Student: The target is a formyl transferase N-terminal domain-containing protein from Acinetobacter.

Target sequence: MIKVMVVGQKWLAEQILLLCMDESYEVAAVAPPSHDDRLAKTAKGFDIPVRIAPKRLDAKDVPDDIDLILCAHTHCYIAAEARQKCKLGAIGFHPSLLPSYKGKNAIQDAINAGENETGGSIFLLDDGWDTGQVLFQQTCMIGSQDTAQSLWINKLAPMALNMFRELLINLQVKEALPM

Starting minibinder: NLTEREKREQAKVVAGAIVRKAYKLASPEDAAEVLKALERLISEGKYEKVKEYYKEAQFLNPEGFREKVREIIAANA

Co-folded model of the target and the binder:
């Protein structure tokens, strides 16, 4: 049984929690920014421990024997010691074609640059922000009427969920991240 | 400290996990019937029973899960 921790907030983090459970992962804990977050409320419904981490997740916040930390709409810094505690480390999703458009405004920055395409990246976390090894990517078109919000809601958030789904299904079979 | 609305919403999310797995691992007919059974429990305020069913089912192999789905249907017919 692969044991995971879900770190993040809002709709995407909740969906990743549900996806882990649907794919028969053991979710040992979640780490939302507050008890009011959707991730926290849904985790409580399943009696999954909630570890509030508003700014930083340290090794003491990570249960023993976690195989992988899944970061979905991440709100905090994941310490090296927390990642190193996990056999497979920590992975996240970034709404750009990394290494392009790192940082908080990735979606809007691609729009402002006049890009015709953008996408999402699943990547291994390291000590930097959005700097770790990219595991895989998918592209989508930027429509002439798209805003950052419409791209997120209609294209990039559903893409992230689908990319995590494919990763988690394959991880059960291969017992290894795509490298 | 949960409100009645919050308990109902949590139970719906938990029931959804059972039903999604039933569509994947059981027949479409059994998935539809277990949905009806779980919705009835929720309408009757039996939220803890829904959570209990999830805990019983969550780590079963596919055949064990199908058997649990049929037990839930039969018990709440």

All structures and binding changes here are computed rather than measured, with each outcome reflecting how a structure prediction model scores that variant's interface.

How does the first round go, with binder mutations K12E, V13I and Y54Q?

Tutor: Computed binding goes up sharply, and this becomes the baseline. In binder helix 1, V13 rests against target L18 and F46, whereas I13 keeps only F46. In helix 3, Q54 retains the tyrosine's contact with target F46 but loses M21. Position 12 has no stable contact either way. Elsewhere, binder K51 trades packing against target G45 for a salt bridge to D47, and binder Q58 and F59 both reach target S24. The binder may be settling differently, but no single mutation can take the credit.

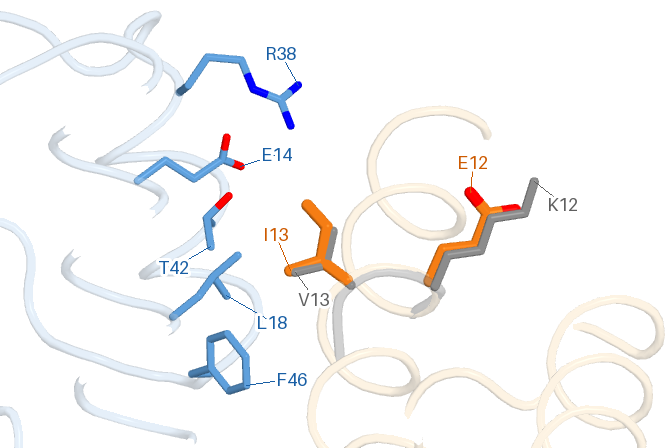
Binder mutations V13I and K12E near target L18, T42 and F46, with old side chains gray, new ones orange and target residues blue. Only one of the repeated predictions is pictured each time, with dashes for its possible hydrogen bonds; a bond that most other predictions lack is treated as absent in the text.

Student: What about K21P, Q54A and K55M?

Tutor: That variant is far inferior by the score. In the baseline, binder K21 hydrogen-bonds to target S24, binder Q54 touches target F46, and binder K55 forms a salt bridge with target D47. The variant cannot be placed reliably, so its contacts are unknown. Proline could disrupt helix 1, and methionine cannot supply the lysine's charge.

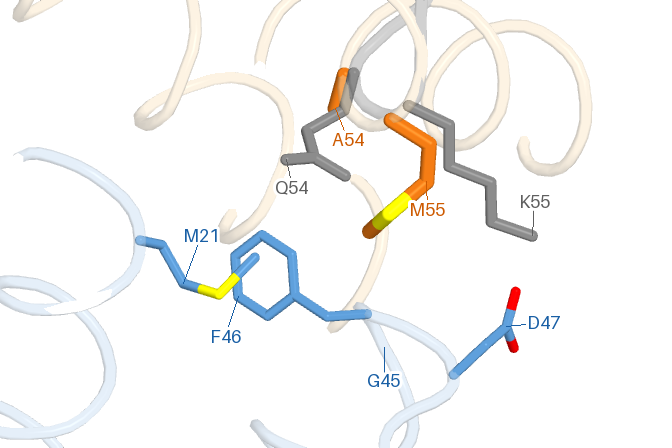
K55M and Q54A beside target M21, F46 and D47, with the variant overlaid on the baseline pose.

Student: And Q10H alone?

Tutor: Computed binding goes down. In binder helix 1, Q10 lies against target K44 and G45 and hydrogen-bonds to the backbone of target K41. Histidine keeps the packing but loses that bond, perhaps because its ring is less adaptable than glutamine. Other contacts shift too, including binder V14 leaving target G45, so the bond may not be the cause.

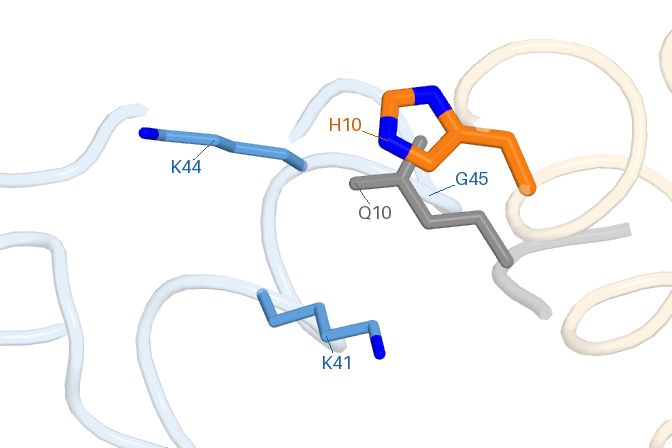
Q10H beside target K41, K44 and G45.

Student: How do I13M, R20K and Q54L fare?

Tutor: They are much inferior by the score. Baseline residues I13 and Q54 both touch target F46, while binder R20, in helix 1, pairs with target D22. The replacements look chemically reasonable, with two hydrophobic side chains and a conserved positive charge, but there is no dependable model of the complex to show what fails.

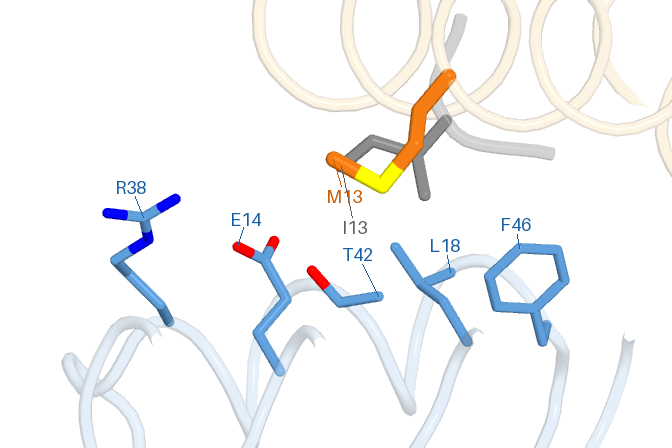
I13M near target L18, T42 and F46.

Student: What does R20K do by itself?

Tutor: Computed binding drops steeply, and again the binder's placement is uncertain. Positive charge alone is evidently insufficient here. Arginine reaches farther than lysine and can offer a carboxylate two hydrogen bonds, which may suit target D22. This mutation could account for the previous round, leaving I13M and Q54L unresolved.

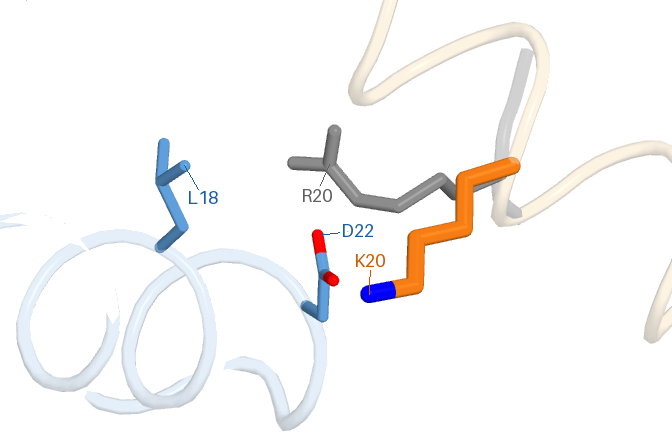
R20K near target L18 and D22, with the variant superimposed on the baseline pose.

Student: What happens with I13T?

Tutor: By the score, it is far inferior. Binder I13 contacts target F46, while threonine touches target L18 instead. Binder Q58 gains a contact with target M21, without making up the loss. A smaller side chain bearing a hydroxyl probably suits this hydrophobic patch poorly.

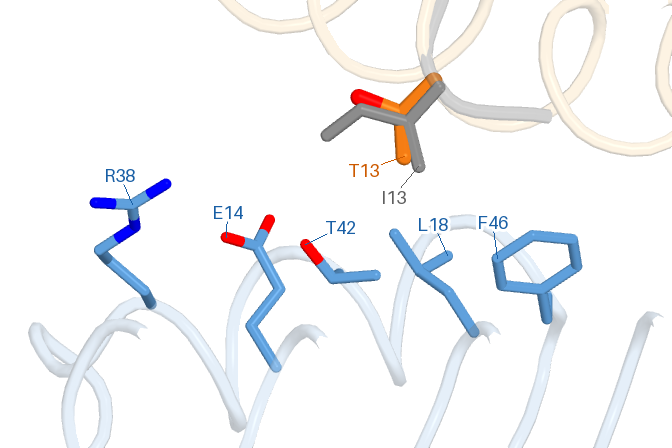
I13T with target L18, T42 and F46.

Student: And L2E?

Tutor: Computed binding goes up, so E2 joins the baseline. In the binder's N-terminal loop, leucine has no lasting target contact, while glutamate just grazes target K44. Attraction between opposite charges may help, though so faint a contact is only a partial explanation. Binder Q10 also loses its hydrogen bond to the target K41 backbone, suggesting that bond is dispensable.

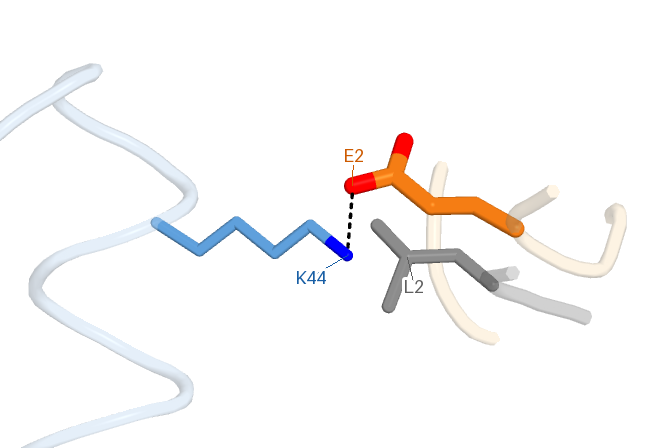
L2E near target K44.

Student: What comes of F59Y?

Tutor: Computed binding is essentially unchanged, and the baseline keeps F59. This binder loop residue lies against target M1, S24, Y25 and E26. Tyrosine keeps the first two contacts and hydrogen-bonds to the target Y25 backbone, while binder Q58 moves its hydrogen bond from that backbone to target M21's. The gains and losses seem to cancel.

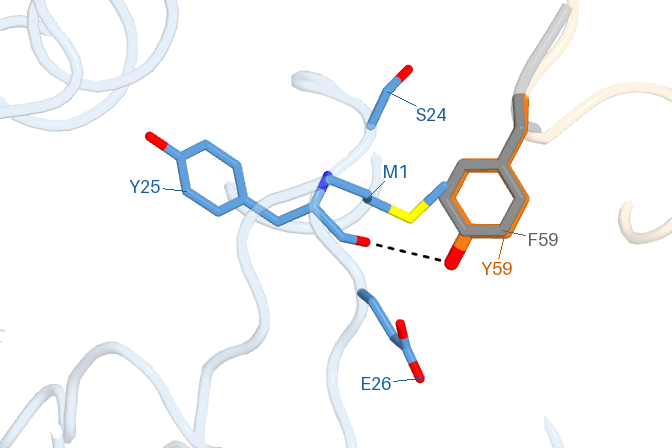
F59Y among target M1, S24, Y25 and E26.

Student: How about K21R, K24L and K55Y?

Tutor: Computed binding falls a long way, with no trustworthy bound structure. In the baseline, these three binder lysines engage target S24, E23 and D47, respectively. Arginine might still hydrogen-bond, but leucine and tyrosine cannot form the two salt bridges. Losing positive charge opposite acidic residues is a plausible cause.

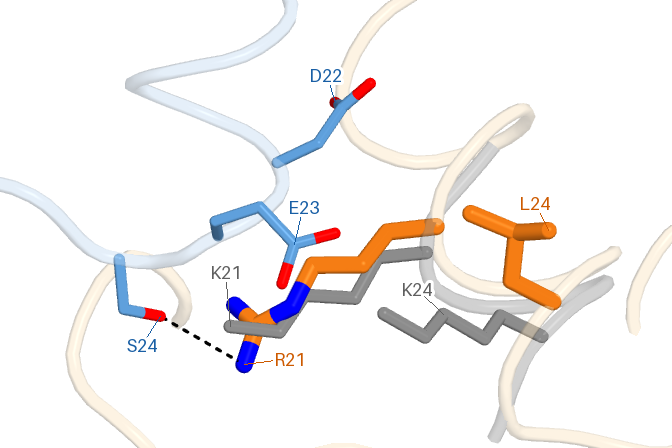
K21R and K24L near target D22, E23 and S24.

Student: What is the result of R20Y, K51W and Q58F?

Tutor: The score rates this variant far inferior. Binder R20 and K51 ordinarily pair with target D22 and D47, and binder Q58 hydrogen-bonds at target S24 and Y25. The new arrangement is too uncertain to read, but three bulky, uncharged rings are probably a poor match for these polar partners.

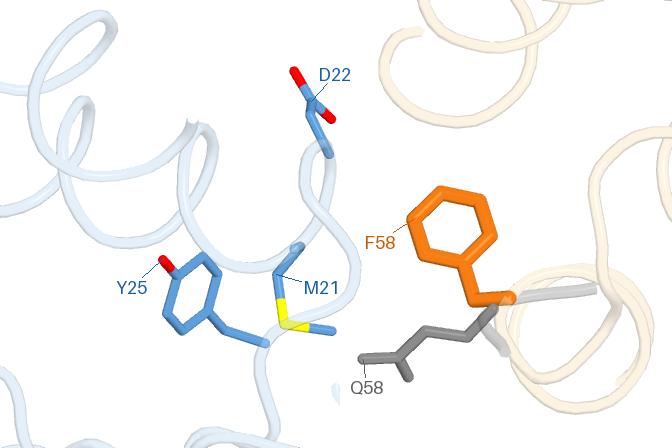
Q58F near target M21, D22 and Y25, with the variant overlaid on the baseline pose.

Student: And E2L, A17H and Q54N?

Tutor: Computed binding goes down heavily. Reverting binder position 2 removes the light touch on target K44. In helix 1, H17 keeps alanine's contact with target F46 and adds packing against M21 and a hydrogen bond to D22. Binder N54 still meets target F46, but binder Q58 and F59 lose contacts around target S24 and Y25. The reversion undoes an earlier gain, and partly burying a polar histidine may also cost something, but the effects cannot be separated.

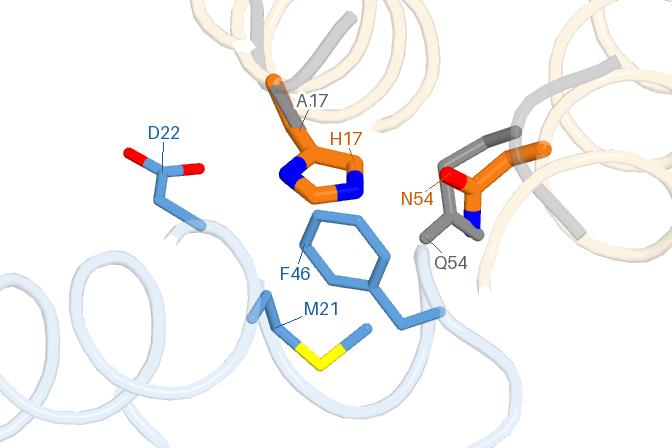
A17H and Q54N beside target M21, D22 and F46.

Student: What does K55V do?

Tutor: It is greatly inferior by the score. From binder helix 3, K55 lies against target D47 and forms a salt bridge with it, whereas the short, neutral valine makes no consistent contact. Binder Q58 also loses its bond to the target Y25 backbone. This single mutation suggests the charge pair matters, in keeping with both earlier rounds that replace K55.

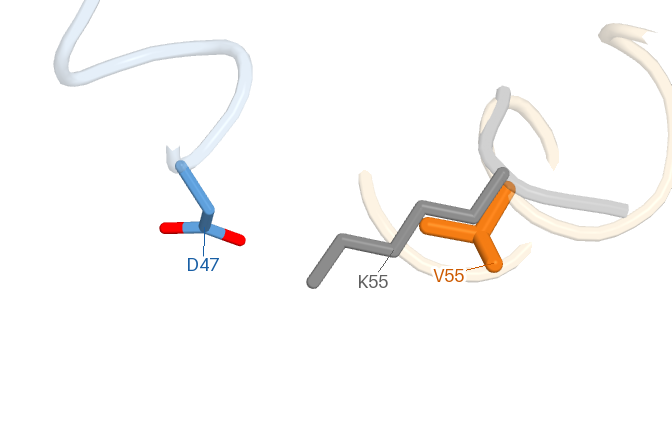
K55V opposite target D47.

Student: How do E2F, K21P and K51E turn out?

Tutor: Computed binding plunges, and the model finds no convincing placement. The mutations remove the binder glutamate near target K44, put proline into helix 1 where lysine bonds to target S24, and reverse the charge facing target D47. Helix distortion and charge repulsion are both reasonable suspects.

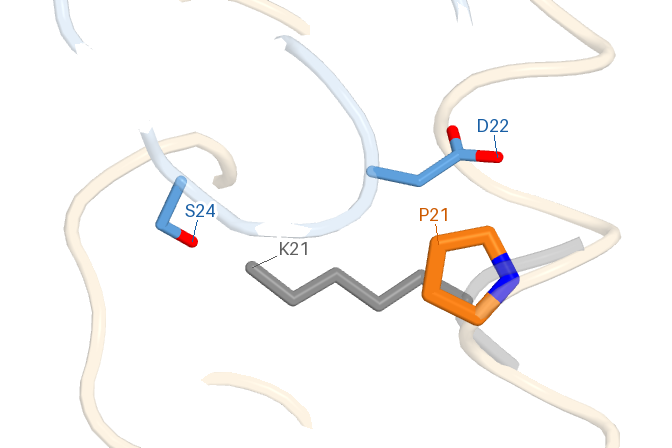
K21P near target D22 and S24, with the variant superimposed on the baseline pose.

Student: What about Q54F?

Tutor: The score is about level, so Q54 stays. Phenylalanine keeps the contact with target F46 and adds M21, much like the starting tyrosine. The extra packing brings no clear benefit, and this binder position appears to accept either an amide or an aromatic ring.

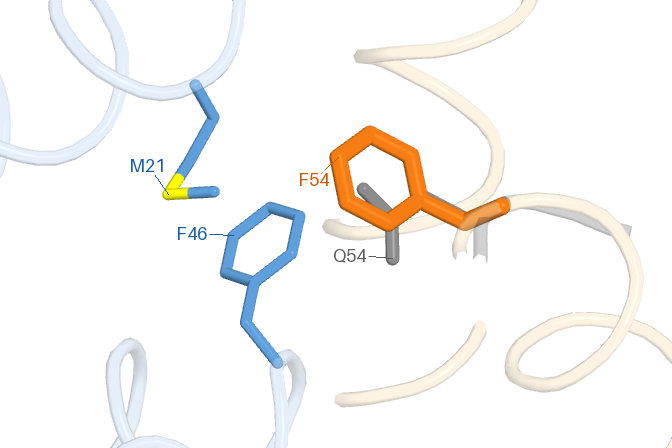
Q54F beside target M21 and F46.

Student: And A17F, K24R and E52Q?

Tutor: This variant is superior by the score, and all three mutations enter the baseline. Where binder A17 touches only target F46, F17 spreads across L18, M21, D22 and F46. Binder position 24, in helix 1, switches its salt bridge from target E23 to D22, while position 52, in helix 3, has no regular partner before or after. Binder R20 gives up target D22, binder I13 leaves target F46, and binder K21 loses target S24. Meanwhile, binder K51 and Q58 gain hydrogen bonds to the target backbone. The ring may fill the hydrophobic patch better, but its contribution is not isolated.

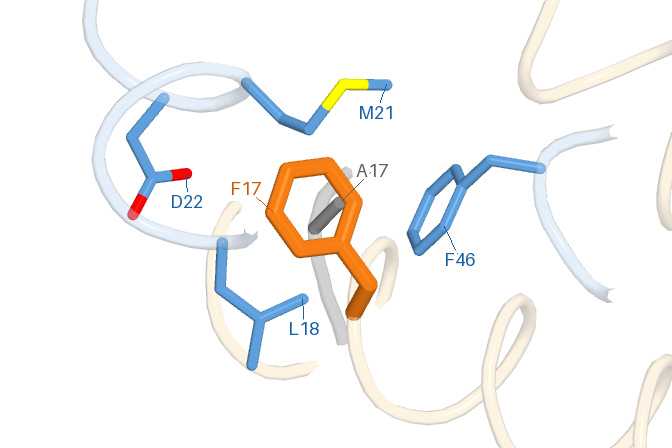
A17F among target L18, M21, D22 and F46.

Student: What happens with R24F?

Tutor: Computed binding goes down, and R24 is retained. Phenylalanine loses the salt bridge to target D22 and finds no stable partner. Binder R20 resumes pairing with that aspartate, but apparently does not fully substitute for R24 in this setting.

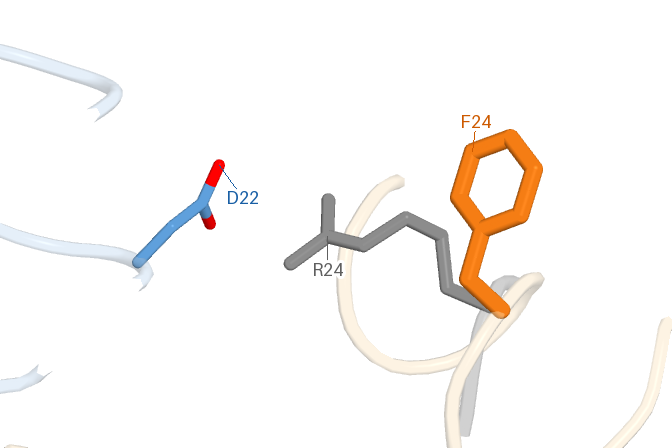
R24F near target D22.

Student: Which design is best overall?

Tutor: The one carrying L2E, K12E, V13I, A17F, K24R, E52Q and Y54Q. It is far superior to the start by the score, and its interface is predicted with confidence.

Final sequence: NETEREKREQAEIVAGFIVRKAYRLASPEDAAEVLKALERLISEGKYEKVKQYQKEAQFLNPEGFREKVREIIAANA

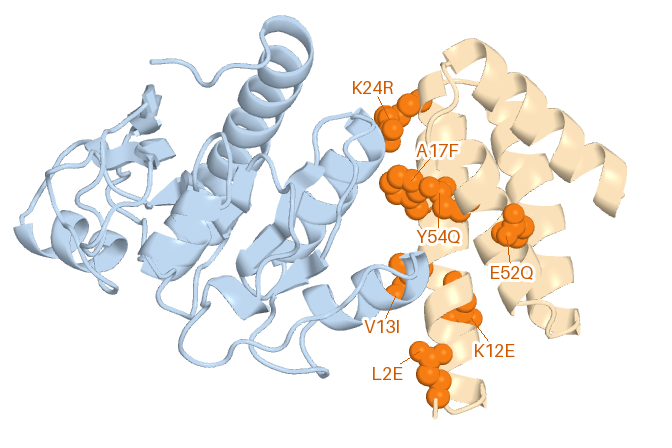
The whole final complex, with the target pale blue, the binder pale orange and side chains that differ from the start shown as orange spheres.

Student: So what does this target want from a binder?

Tutor: The predictions favor a hydrophobic center flanked by positive charges. In binder helix 1, I13, V14 and F17 cover the target surface around L18, M21, T42, G45 and F46. Isoleucine is strongly preferred to threonine at 13, while the support for phenylalanine at 17 comes from a combined round.

Target D22 favors an arginine, supplied first by binder position 20 and finally by 24. Target D47 pairs with binder K51 and K55, with the more direct evidence for K55. Around the edges, the predictions prefer glutamate to leucine at binder position 2 and glutamine to histidine at 10, and binder Q58 supplies a hydrogen bond to the target backbone. Binder position 54 accepts glutamine or phenylalanine, and 59 accepts phenylalanine or tyrosine.

The predictions argue against removing the charges facing target D22 and D47, treating lysine as equivalent to arginine, or putting a small polar residue at binder position 13. Proline in helix 1 also looks risky, though it appears only alongside other mutations.